# A minibinder against methyltransferase type 11

The starting design is an 86-residue minibinder that lays its first two helices against methyltransferase type 11 from Thermoanaerobacter kivui, while its fifth helix and C-terminal tail reach into a largely hydrophobic pocket.

Target: MNMNKKDYFNMMAEKWDEICYHEPAKLQYIMQKINPQKGDKVLDVGTGTGVLIPYILPYIGDKGEVVAVDFSEKMIEQAYRKHKYENVKFICADIIEVSLLYEYFDIAICYSVFPHFEDKRVVIAKIANLLKNDGKLVICHSQGRNTINNLHKNLPSPVSADFLPDVDTMKDYLVKANIEPTITIDNEEVYIIMGYKHN

Starting binder: MSFSILKEAKSLEELYFLAVIYLRAIEGAMGADDSEAERIARELDRLTEGGNPEDIRRYVEEVADRAGLTDEQLRRIVSRYYSGFF

Predicted starting complex, target first:
Amino acid sequence: MNMNKKDYFNMMAEKWDEICYHEPAKLQYIMQKINPQKGDKVLDVGTGTGVLIPYILPYIGDKGEVVAVDFSEKMIEQAYRKHKYENVKFICADIIEVSLLYEYFDIAICYSVFPHFEDKRVVIAKIANLLKNDGKLVICHSQGRNTINNLHKNLPSPVSADFLPDVDTMKDYLVKANIEPTITIDNEEVYIIMGYKHN
Amino acid sequence: MSFSILKEAKSLEELYFLAVIYLRAIEGAMGADDSEAERIARELDRLTEGGNPEDIRRYVEEVADRAGLTDEQLRRIVSRYYSGFF
Repeated sequence: MNMNKKDYFNMMAEKWDEICYHEPAKLQYIMQKINPQKGDKVLDVGTGTGVLIPYILPYIGDKGEVVAVDFSEKMIEQAYRKHKYENVKFICADIIEVSLLYEYFDIAICYSVFPHFEDKRVVIAKIANLLKNDGKLVICHSQGRNTINNLHKNLPSPVSADFLPDVDTMKDYLVKANIEPTITIDNEEVYIIMGYKHN
Repeated sequence: MSFSILKEAKSLEELYFLAVIYLRAIEGAMGADDSEAERIARELDRLTEGGNPEDIRRYVEEVADRAGLTDEQLRRIVSRYYSGFF
């Protein structure tokens, strides 16, 4: 069976949350490290079914905003059905092509999505352009890098080669996009790379 | 034994991917070595080429039974195996 990545995620979207469990304590730990502030404007890149949204909202409050982006129409359908909040907006688009305001976001989060990007450097550069000066980019997972890469390796195309880069490679990608890495965690429980945009 | 998620598949293609997802988790739970995992993958491919969805569903059930797993145990094992997975 061969199919492109968008078709794969569209096909799997309806059953996604039944297959994938996201441990609340790990999500809470990740959010504590991100530490969003009241009123923050947050870009949720590759939101999937929107699993992180309920964890973001308590930090940013009613005056904050979440813009959640995913290229899968069916994932966005699931996310919209599950997460109806006045300050959350959903966009079905490829992050590289999305039409969003330049230098608008305080925080951009790639939770549990980054291995799937083909042009990883281009994605980071696009996100950097959407961040305010001193804005924060977070690339994170609630599993370690080795676990994630082994799971993908053992699945068929189109996701079988979707690997999370090692920490040093990720730090290089951030630096080349003028984002200074400040937090780096890669252990058996979580993967968190975080940095601030400089200009 | 009835895996409702596999019965809810809307195409042979969807069923195949769901079966792979479930079989990988079962293999982990039973401690299957590379030889057994390869044998399971080849049999799933053969059954998928046969085009009968019930053959695929039955095969996943048979492998789960070989691992000694109930439906509830399997659901829990799959969700834990893929914990934090996109």

All structures and binding effects here come from computation, not experiment. Each mutant is built on and compared with the reference, the best design so far. Residues belong to the binder unless marked as the target's.

## Phe17Trp/Ile21Tyr

Q: What verdict would you give Phe17Trp/Ile21Tyr?

A: Neutral; predicted binding is flat. In helix 2, Trp17 trades target Met1 and Met3 for Met12, Leu155 and Val159, while Tyr21 adds a hydrogen bond to target Tyr8. The larger rings bring no net gain and are not kept.

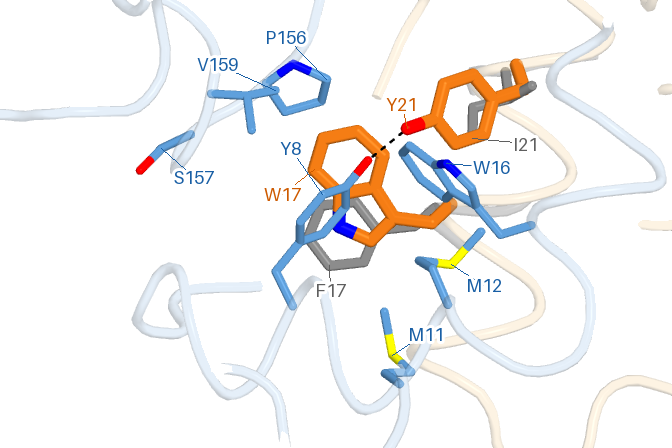
Phe17Trp/Ile21Tyr near target Tyr8 and Met12, with old side chains gray, new ones orange and target residues blue. Each close-up shows one of several predicted models, with close polar atoms joined by dashes; some don't hold up in repeat predictions, and the text doesn't count them.

## Tyr16Val/Phe85Arg

Q: How does Tyr16Val/Phe85Arg change binding?

A: It erodes predicted binding and is discarded. Val16 loses target Met1. In the tail, Arg85 gives up target Cys20, Leu151, His152 and Leu155 for Ser112 alone; a charge probably suits that greasy patch poorly.

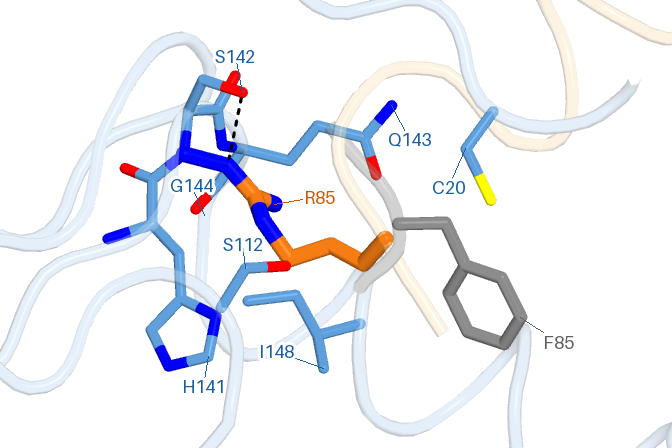
Phe85Arg near target Cys20 and Ser112.

## Leu12Met/Phe85Tyr

Q: Is Leu12Met/Phe85Tyr a downgrade?

A: No, a lateral move in the prediction, so the reference stands. Met12 only grazes target Met1, which Leu12 rested against. Tyr85 loses target Cys20 but holds the ring's other partners, suggesting an added hydroxyl is tolerable.

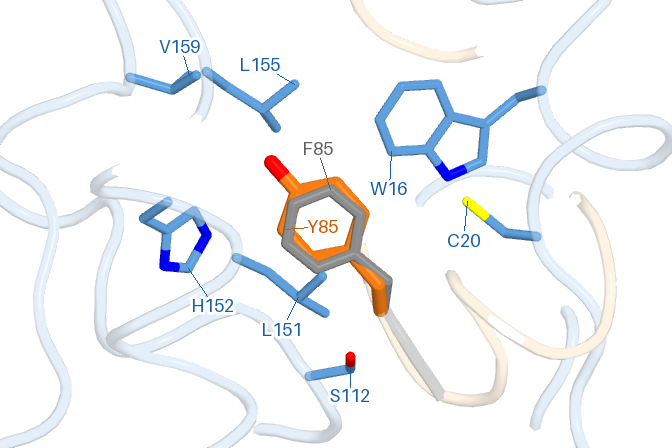
Phe85Tyr near target Leu151, His152 and Leu155.

## Ile5Leu/Tyr16Phe/Phe17Tyr

Q: How does Ile5Leu/Tyr16Phe/Phe17Tyr stack up against the reference?

A: Roughly level as modelled, and not kept. These conservative swaps change little: Leu5 in helix 1 loses target Ile19, Phe16 retains target Met1, and Tyr17 adds a hydrogen bond to the target's Ser157 backbone.

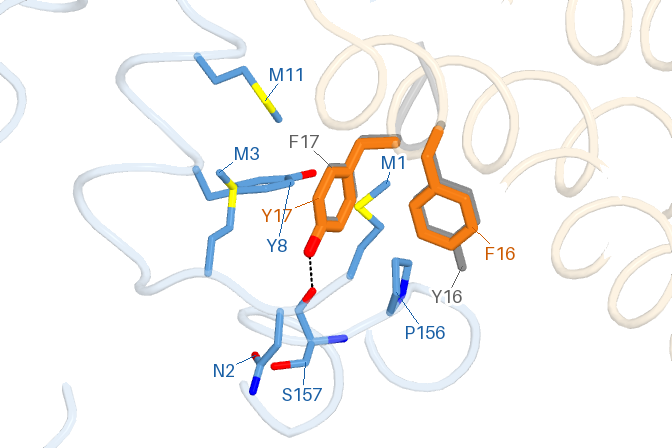
Phe17Tyr and Tyr16Phe near target Met1 and Ser157.

## Glu14Tyr/Leu18Trp

Q: Before I order Glu14Tyr/Leu18Trp, should it bind better or worse?

A: Far worse; predicted binding drops sharply, and it is discarded. In helix 2, Glu14 forms a salt bridge with target Lys15, and Leu18 sits against target Met12 and Lys15. The mutant cannot be placed reliably, so lost charge and excess bulk are only possible causes.

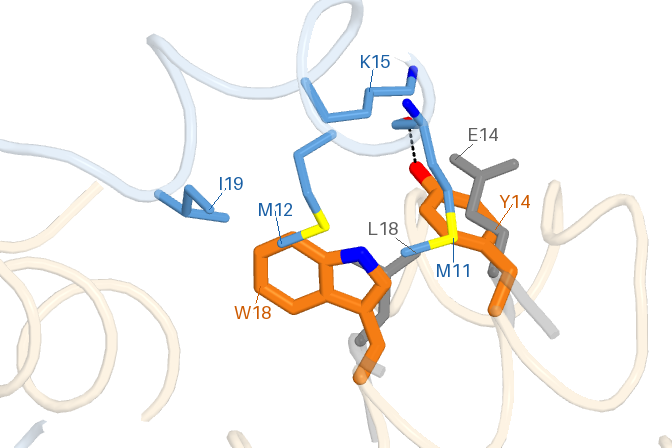
Leu18Trp and Glu14Tyr near target Met12 and Lys15.

## Glu8Arg/Phe17Gln

Q: Does Glu8Arg/Phe17Gln help or harm?

A: It helps predicted binding and becomes the reference. In helix 1, Arg8 replaces a like-charge encounter with target Glu18 with a salt bridge, though it lies near the target's positive Lys15. Gln17 trades target Met1 and Pro156 for Met12 and a hydrogen bond to the Ser157 backbone. Either mutation could be responsible.

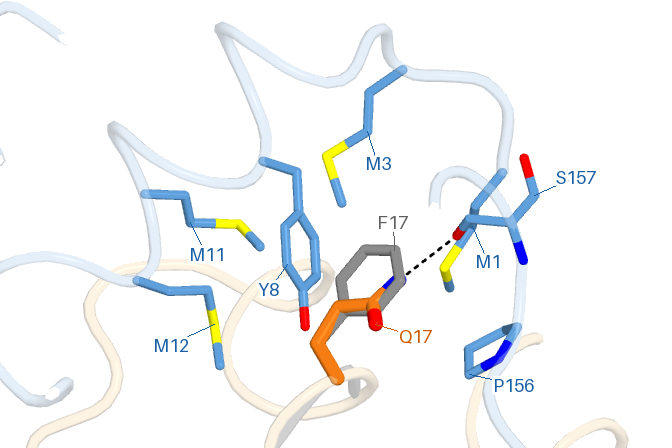
Phe17Gln near target Met12 and Ser157.

## Arg8Gly/Tyr81Leu

Q: What is the verdict on Arg8Gly/Tyr81Leu?

A: Unfavourable; predicted binding goes down, and the reference stands. Gly8 forfeits the salt bridge to target Glu18, and glycine tends to loosen helices. Leu81 in helix 5 retains target Leu151 and adds a backbone hydrogen bond to Gln143, making position 8 the likelier cause.

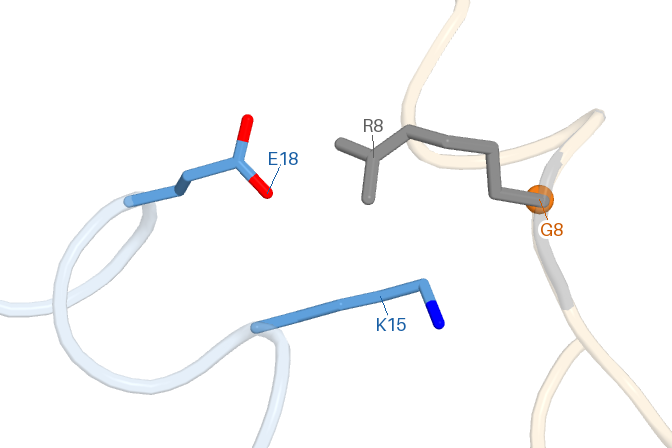
Arg8Gly near target Lys15 and Glu18.

## Ile21Met/Ser79Arg

Q: What does Ile21Met/Ser79Arg do?

A: It boosts predicted binding and becomes the reference. Met21 meets target Ile19, as isoleucine did. In helix 5, Ser79 hardly reaches the target, whereas the long Arg79 lies against target Tyr21 and hydrogen-bonds to the Asp17 backbone, plausibly explaining the gain.

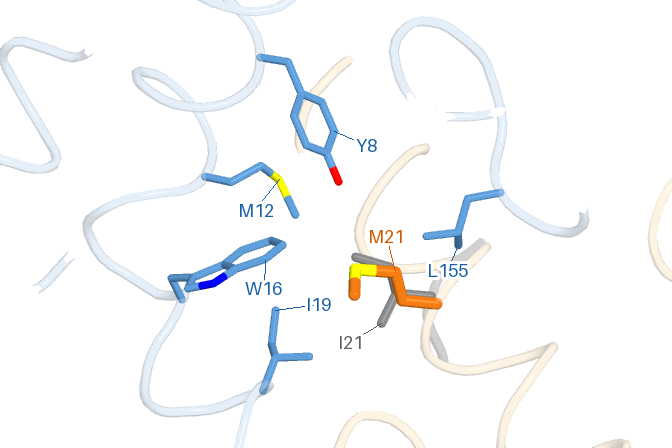
Ile21Met near target Met12 and Ile19.

## Ile77Ala/Ser83Arg/Phe86Tyr

Q: Should Ile77Ala/Ser83Arg/Phe86Tyr count as a downgrade?

A: No, a predicted upgrade, and the new reference. The terminal Tyr86 retains target Phe9 and Trp16, reaches Gly46, Gly48, Met75 and Val113, and hydrogen-bonds to Asp70. Arg83 exchanges hydrogen bonds with target Tyr21 and Gln143 for contact with Glu23. Position 77 makes no lasting contact either way. The tyrosine hydroxyl is an attractive explanation, but is not tested alone.

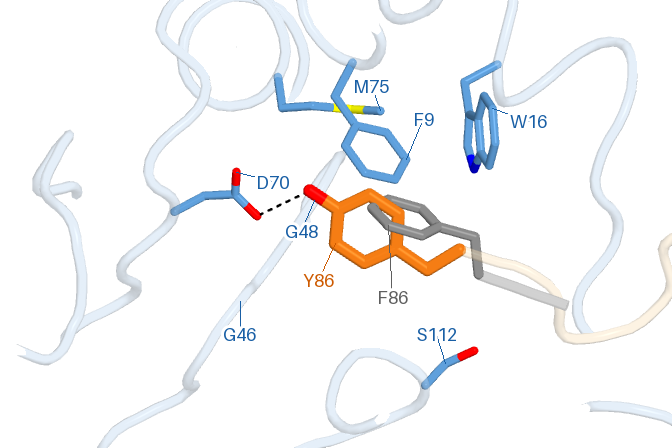
Phe86Tyr near target Trp16, Asp70 and Met75.

## Ile5Leu/Val20Ala/Arg24Trp

Q: Where does Ile5Leu/Val20Ala/Arg24Trp stand against the reference?

A: Behind it in predicted binding, so it is dropped. Leu5 still meets target Lys15, Glu18 and Ile19, while Ala20 and Trp24 in helix 2 retain target Pro156 and Asn154 respectively. Their contacts do not explain the decline.

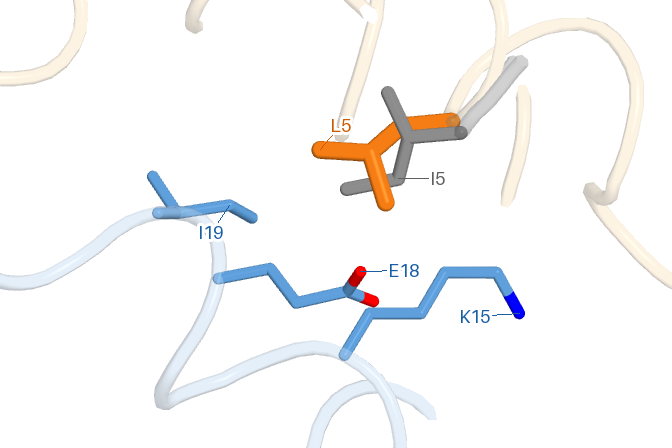
Ile5Leu near target Lys15, Glu18 and Ile19.

## Arg8Phe/Glu14Ser/Phe85Leu

Q: If I order Arg8Phe/Glu14Ser/Phe85Leu, should I expect better or worse binding?

A: Much worse in the prediction; keep the reference. Phe8 and Ser14 lose their salt bridges to target Glu18 and Lys15, and Lys10 loses its bridge to target Glu14. Leu85 retains only target His152. With so much removed together, no single mutation can be blamed.

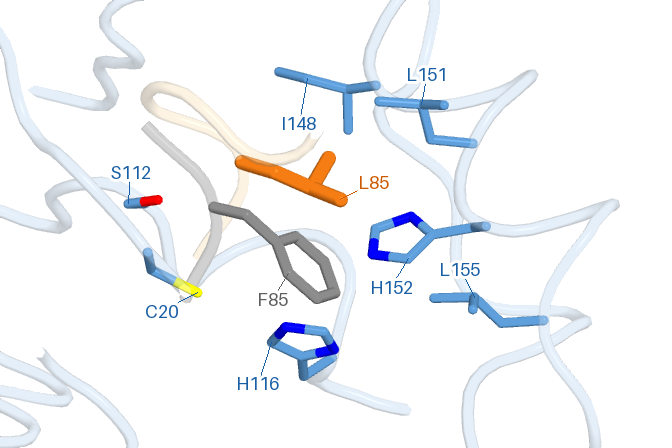
Phe85Leu near target Leu151, His152 and Leu155.

## Phe85Ala/Tyr86Phe

Q: Plainly, does Phe85Ala/Tyr86Phe help or harm?

A: Neither, really; predicted binding is similar and the reference stands. Ala85 vacates its hydrophobic patch, and Phe86, lacking the bond to target Asp70, takes over target Cys20, His152 and Leu155. One ring apparently stands in for the other.

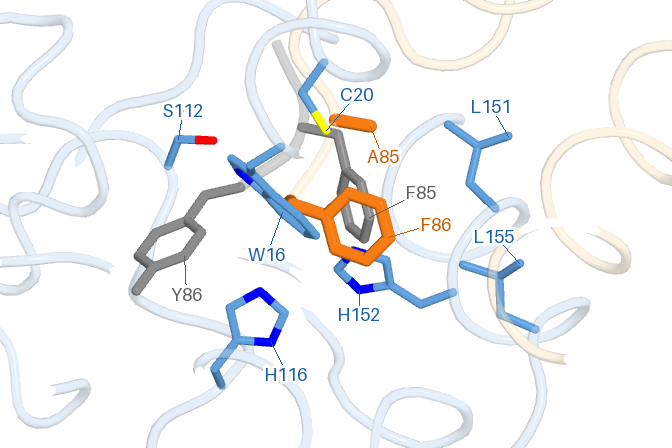
Tyr86Phe and Phe85Ala near target Trp16, His152 and Leu155.

## Ile5Leu/Tyr86Phe

Q: What verdict does Ile5Leu/Tyr86Phe earn?

A: Unfavourable; predicted binding goes down, and it is dropped. Leu5 keeps the same partners, while Phe86 loses target Asp70 and shifts toward His152 and Leu155. This suggests the hydroxyl matters when Phe85 already occupies that patch, although Leu5 may contribute.

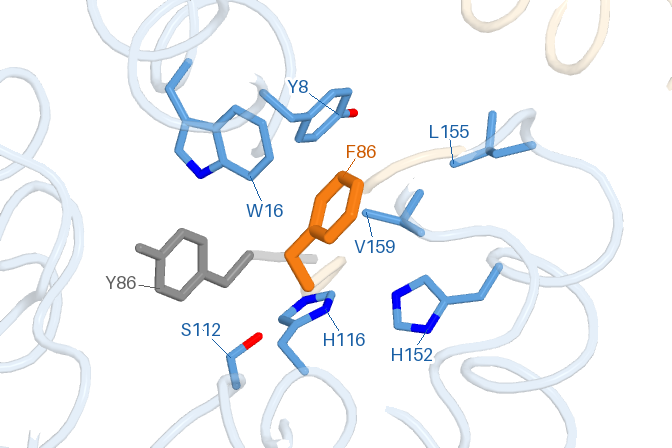
Tyr86Phe near target Trp16, His116 and His152.

## Gln17Val/Arg83Tyr/Gly84Glu

Q: Briefly, how does Gln17Val/Arg83Tyr/Gly84Glu affect binding?

A: It severely erodes predicted binding and is discarded. Val17 loses target Met3, yet Tyr83 and Glu84 both gain contacts around target Gln143. Glu84 may strain a tail that needs glycine's flexibility, or Tyr83 may miss arginine's charge beside target Glu23.

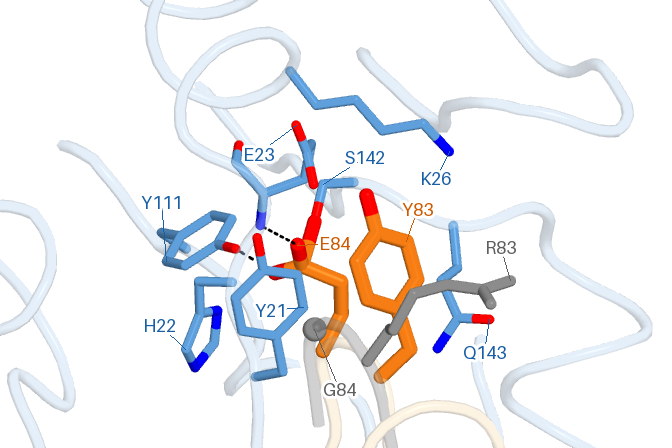
Gly84Glu and Arg83Tyr near target Tyr21, Glu23 and Gln143.

## Glu14Gln/Tyr82Ser

Q: Would Glu14Gln/Tyr82Ser be a downgrade?

A: Yes, a large predicted downgrade, so the reference stands. Gln14 replaces the salt bridge to target Lys15 with hydrogen bonds. In helix 5, Tyr82 covers target Ile19, Cys20, Leu151 and Leu155, whereas Ser82 only hydrogen-bonds to the Ile19 backbone. These bonds seem poor substitutes for charge pairing and hydrophobic burial.

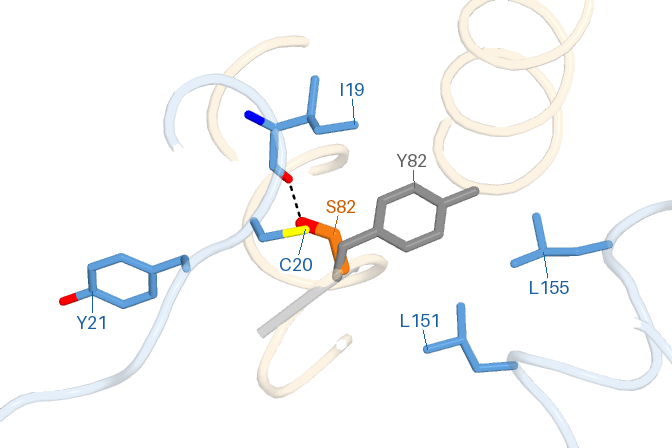
Tyr82Ser near target Ile19, Leu151 and Leu155.

## Ile5His/Arg79Tyr

Q: How does Ile5His/Arg79Tyr compare with the reference?

A: Behind it as modelled, and not kept. His5 adds a hydrogen bond to target Glu18, and Tyr79 adds contact with target Glu18 and Ile19. However, Arg8 loses its backbone bond to target Lys15, and Met21 loses target Ile19. Removing a positive charge near target Asp17 may also cost something.

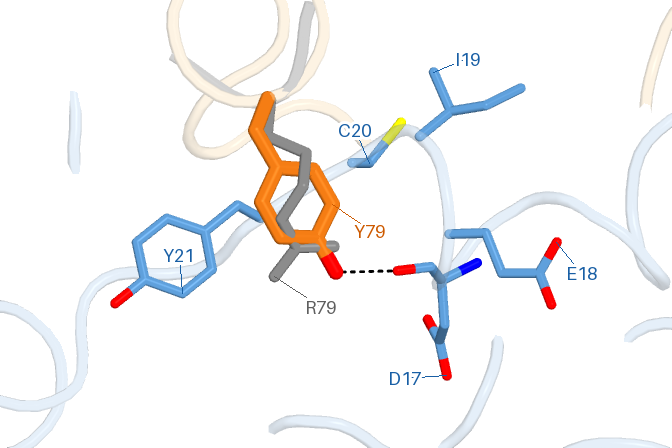
Arg79Tyr near target Asp17, Glu18 and Tyr21.

## Arg83Tyr/Phe85Glu

Q: Is Arg83Tyr/Phe85Glu a better or worse one to order?

A: Far worse by prediction; keep the reference. Tyr83 spreads from target Glu23 onto Tyr21, Ser142 and Gln143. Glu85 hydrogen-bonds to target His152 but loses Trp16, Leu151 and Leu155. Burying a carboxylate there is probably costly, though Tyr83 may share the blame.

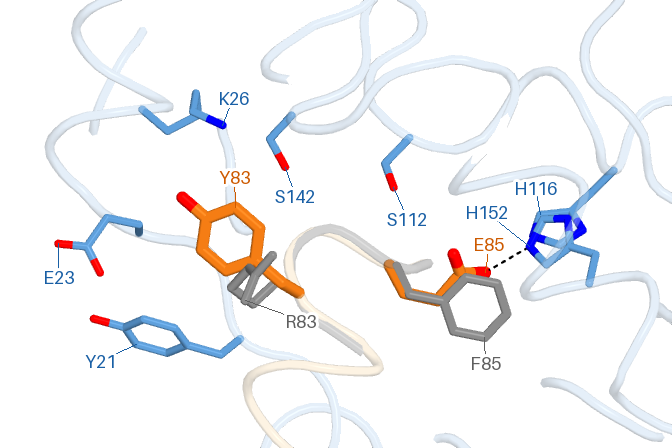
Phe85Glu and Arg83Tyr near target Glu23 and His152.

## Tyr82Val/Arg83Tyr

Q: Does Tyr82Val/Arg83Tyr help or harm binding?

A: It greatly harms predicted binding and is discarded. The shorter Val82 retains target Ile19 and Cys20 but loses Leu151 and Leu155. Tyr83 again gains contacts, including a hydrogen bond to target Glu23. Every Tyr83 mutant fares badly, but always alongside another suspect mutation.

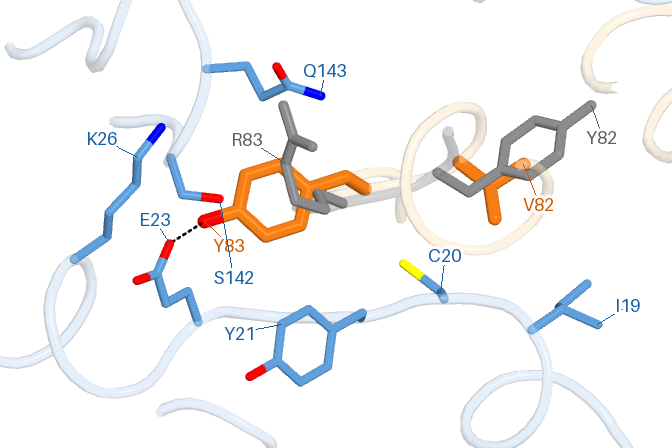
Arg83Tyr and Tyr82Val near target Ile19, Tyr21 and Glu23.

## The final design

The best design carries Glu8Arg/Phe17Gln/Ile21Met/Ile77Ala/Ser79Arg/Ser83Arg/Phe86Tyr. It is predicted to bind far better than the start, with a confidently modelled interface.

Final binder: MSFSILKRAKSLEELYQLAVMYLRAIEGAMGADDSEAERIARELDRLTEGGNPEDIRRYVEEVADRAGLTDEQLRRAVRRYYRGFY

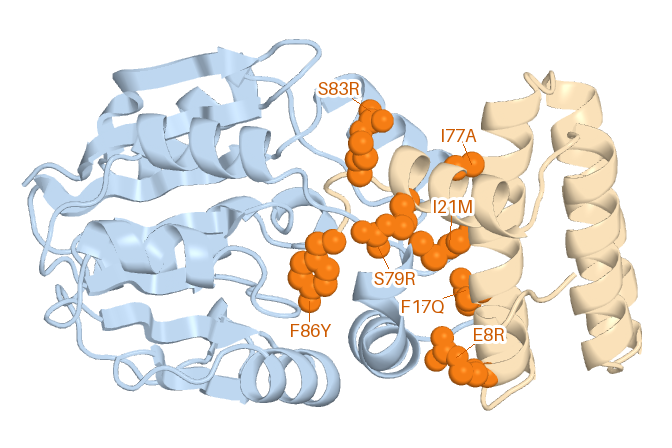
The final complex, with target pale blue, binder pale orange and side chains that differ from the start as orange spheres.

## What this target wants

The predictions favour an aromatic anchor at the binder's C-terminus: Tyr82 across target Ile19, Leu151 and Leu155, a ring at 85 against target His152, and Tyr86 reaching target Asp70. Phe86 is tolerated when paired with Ala85. Gly84 links these residues and makes backbone hydrogen bonds to the target.

They also favour complementary charges, with Arg8 facing target Glu18, Glu14 facing target Lys15, and arginines at 79 and 83 near target Asp17 and Glu23. Position 17 accepts glutamine or an aromatic ring, while Leu18 and Met21 supply hydrophobic contact.

They argue against shrinking 82, charging 85, replacing Arg8, Glu14 or Gly84, and placing tyrosine at 83. These lessons are inferred from combined mutations, and extra contacts alone do not guarantee better predicted binding.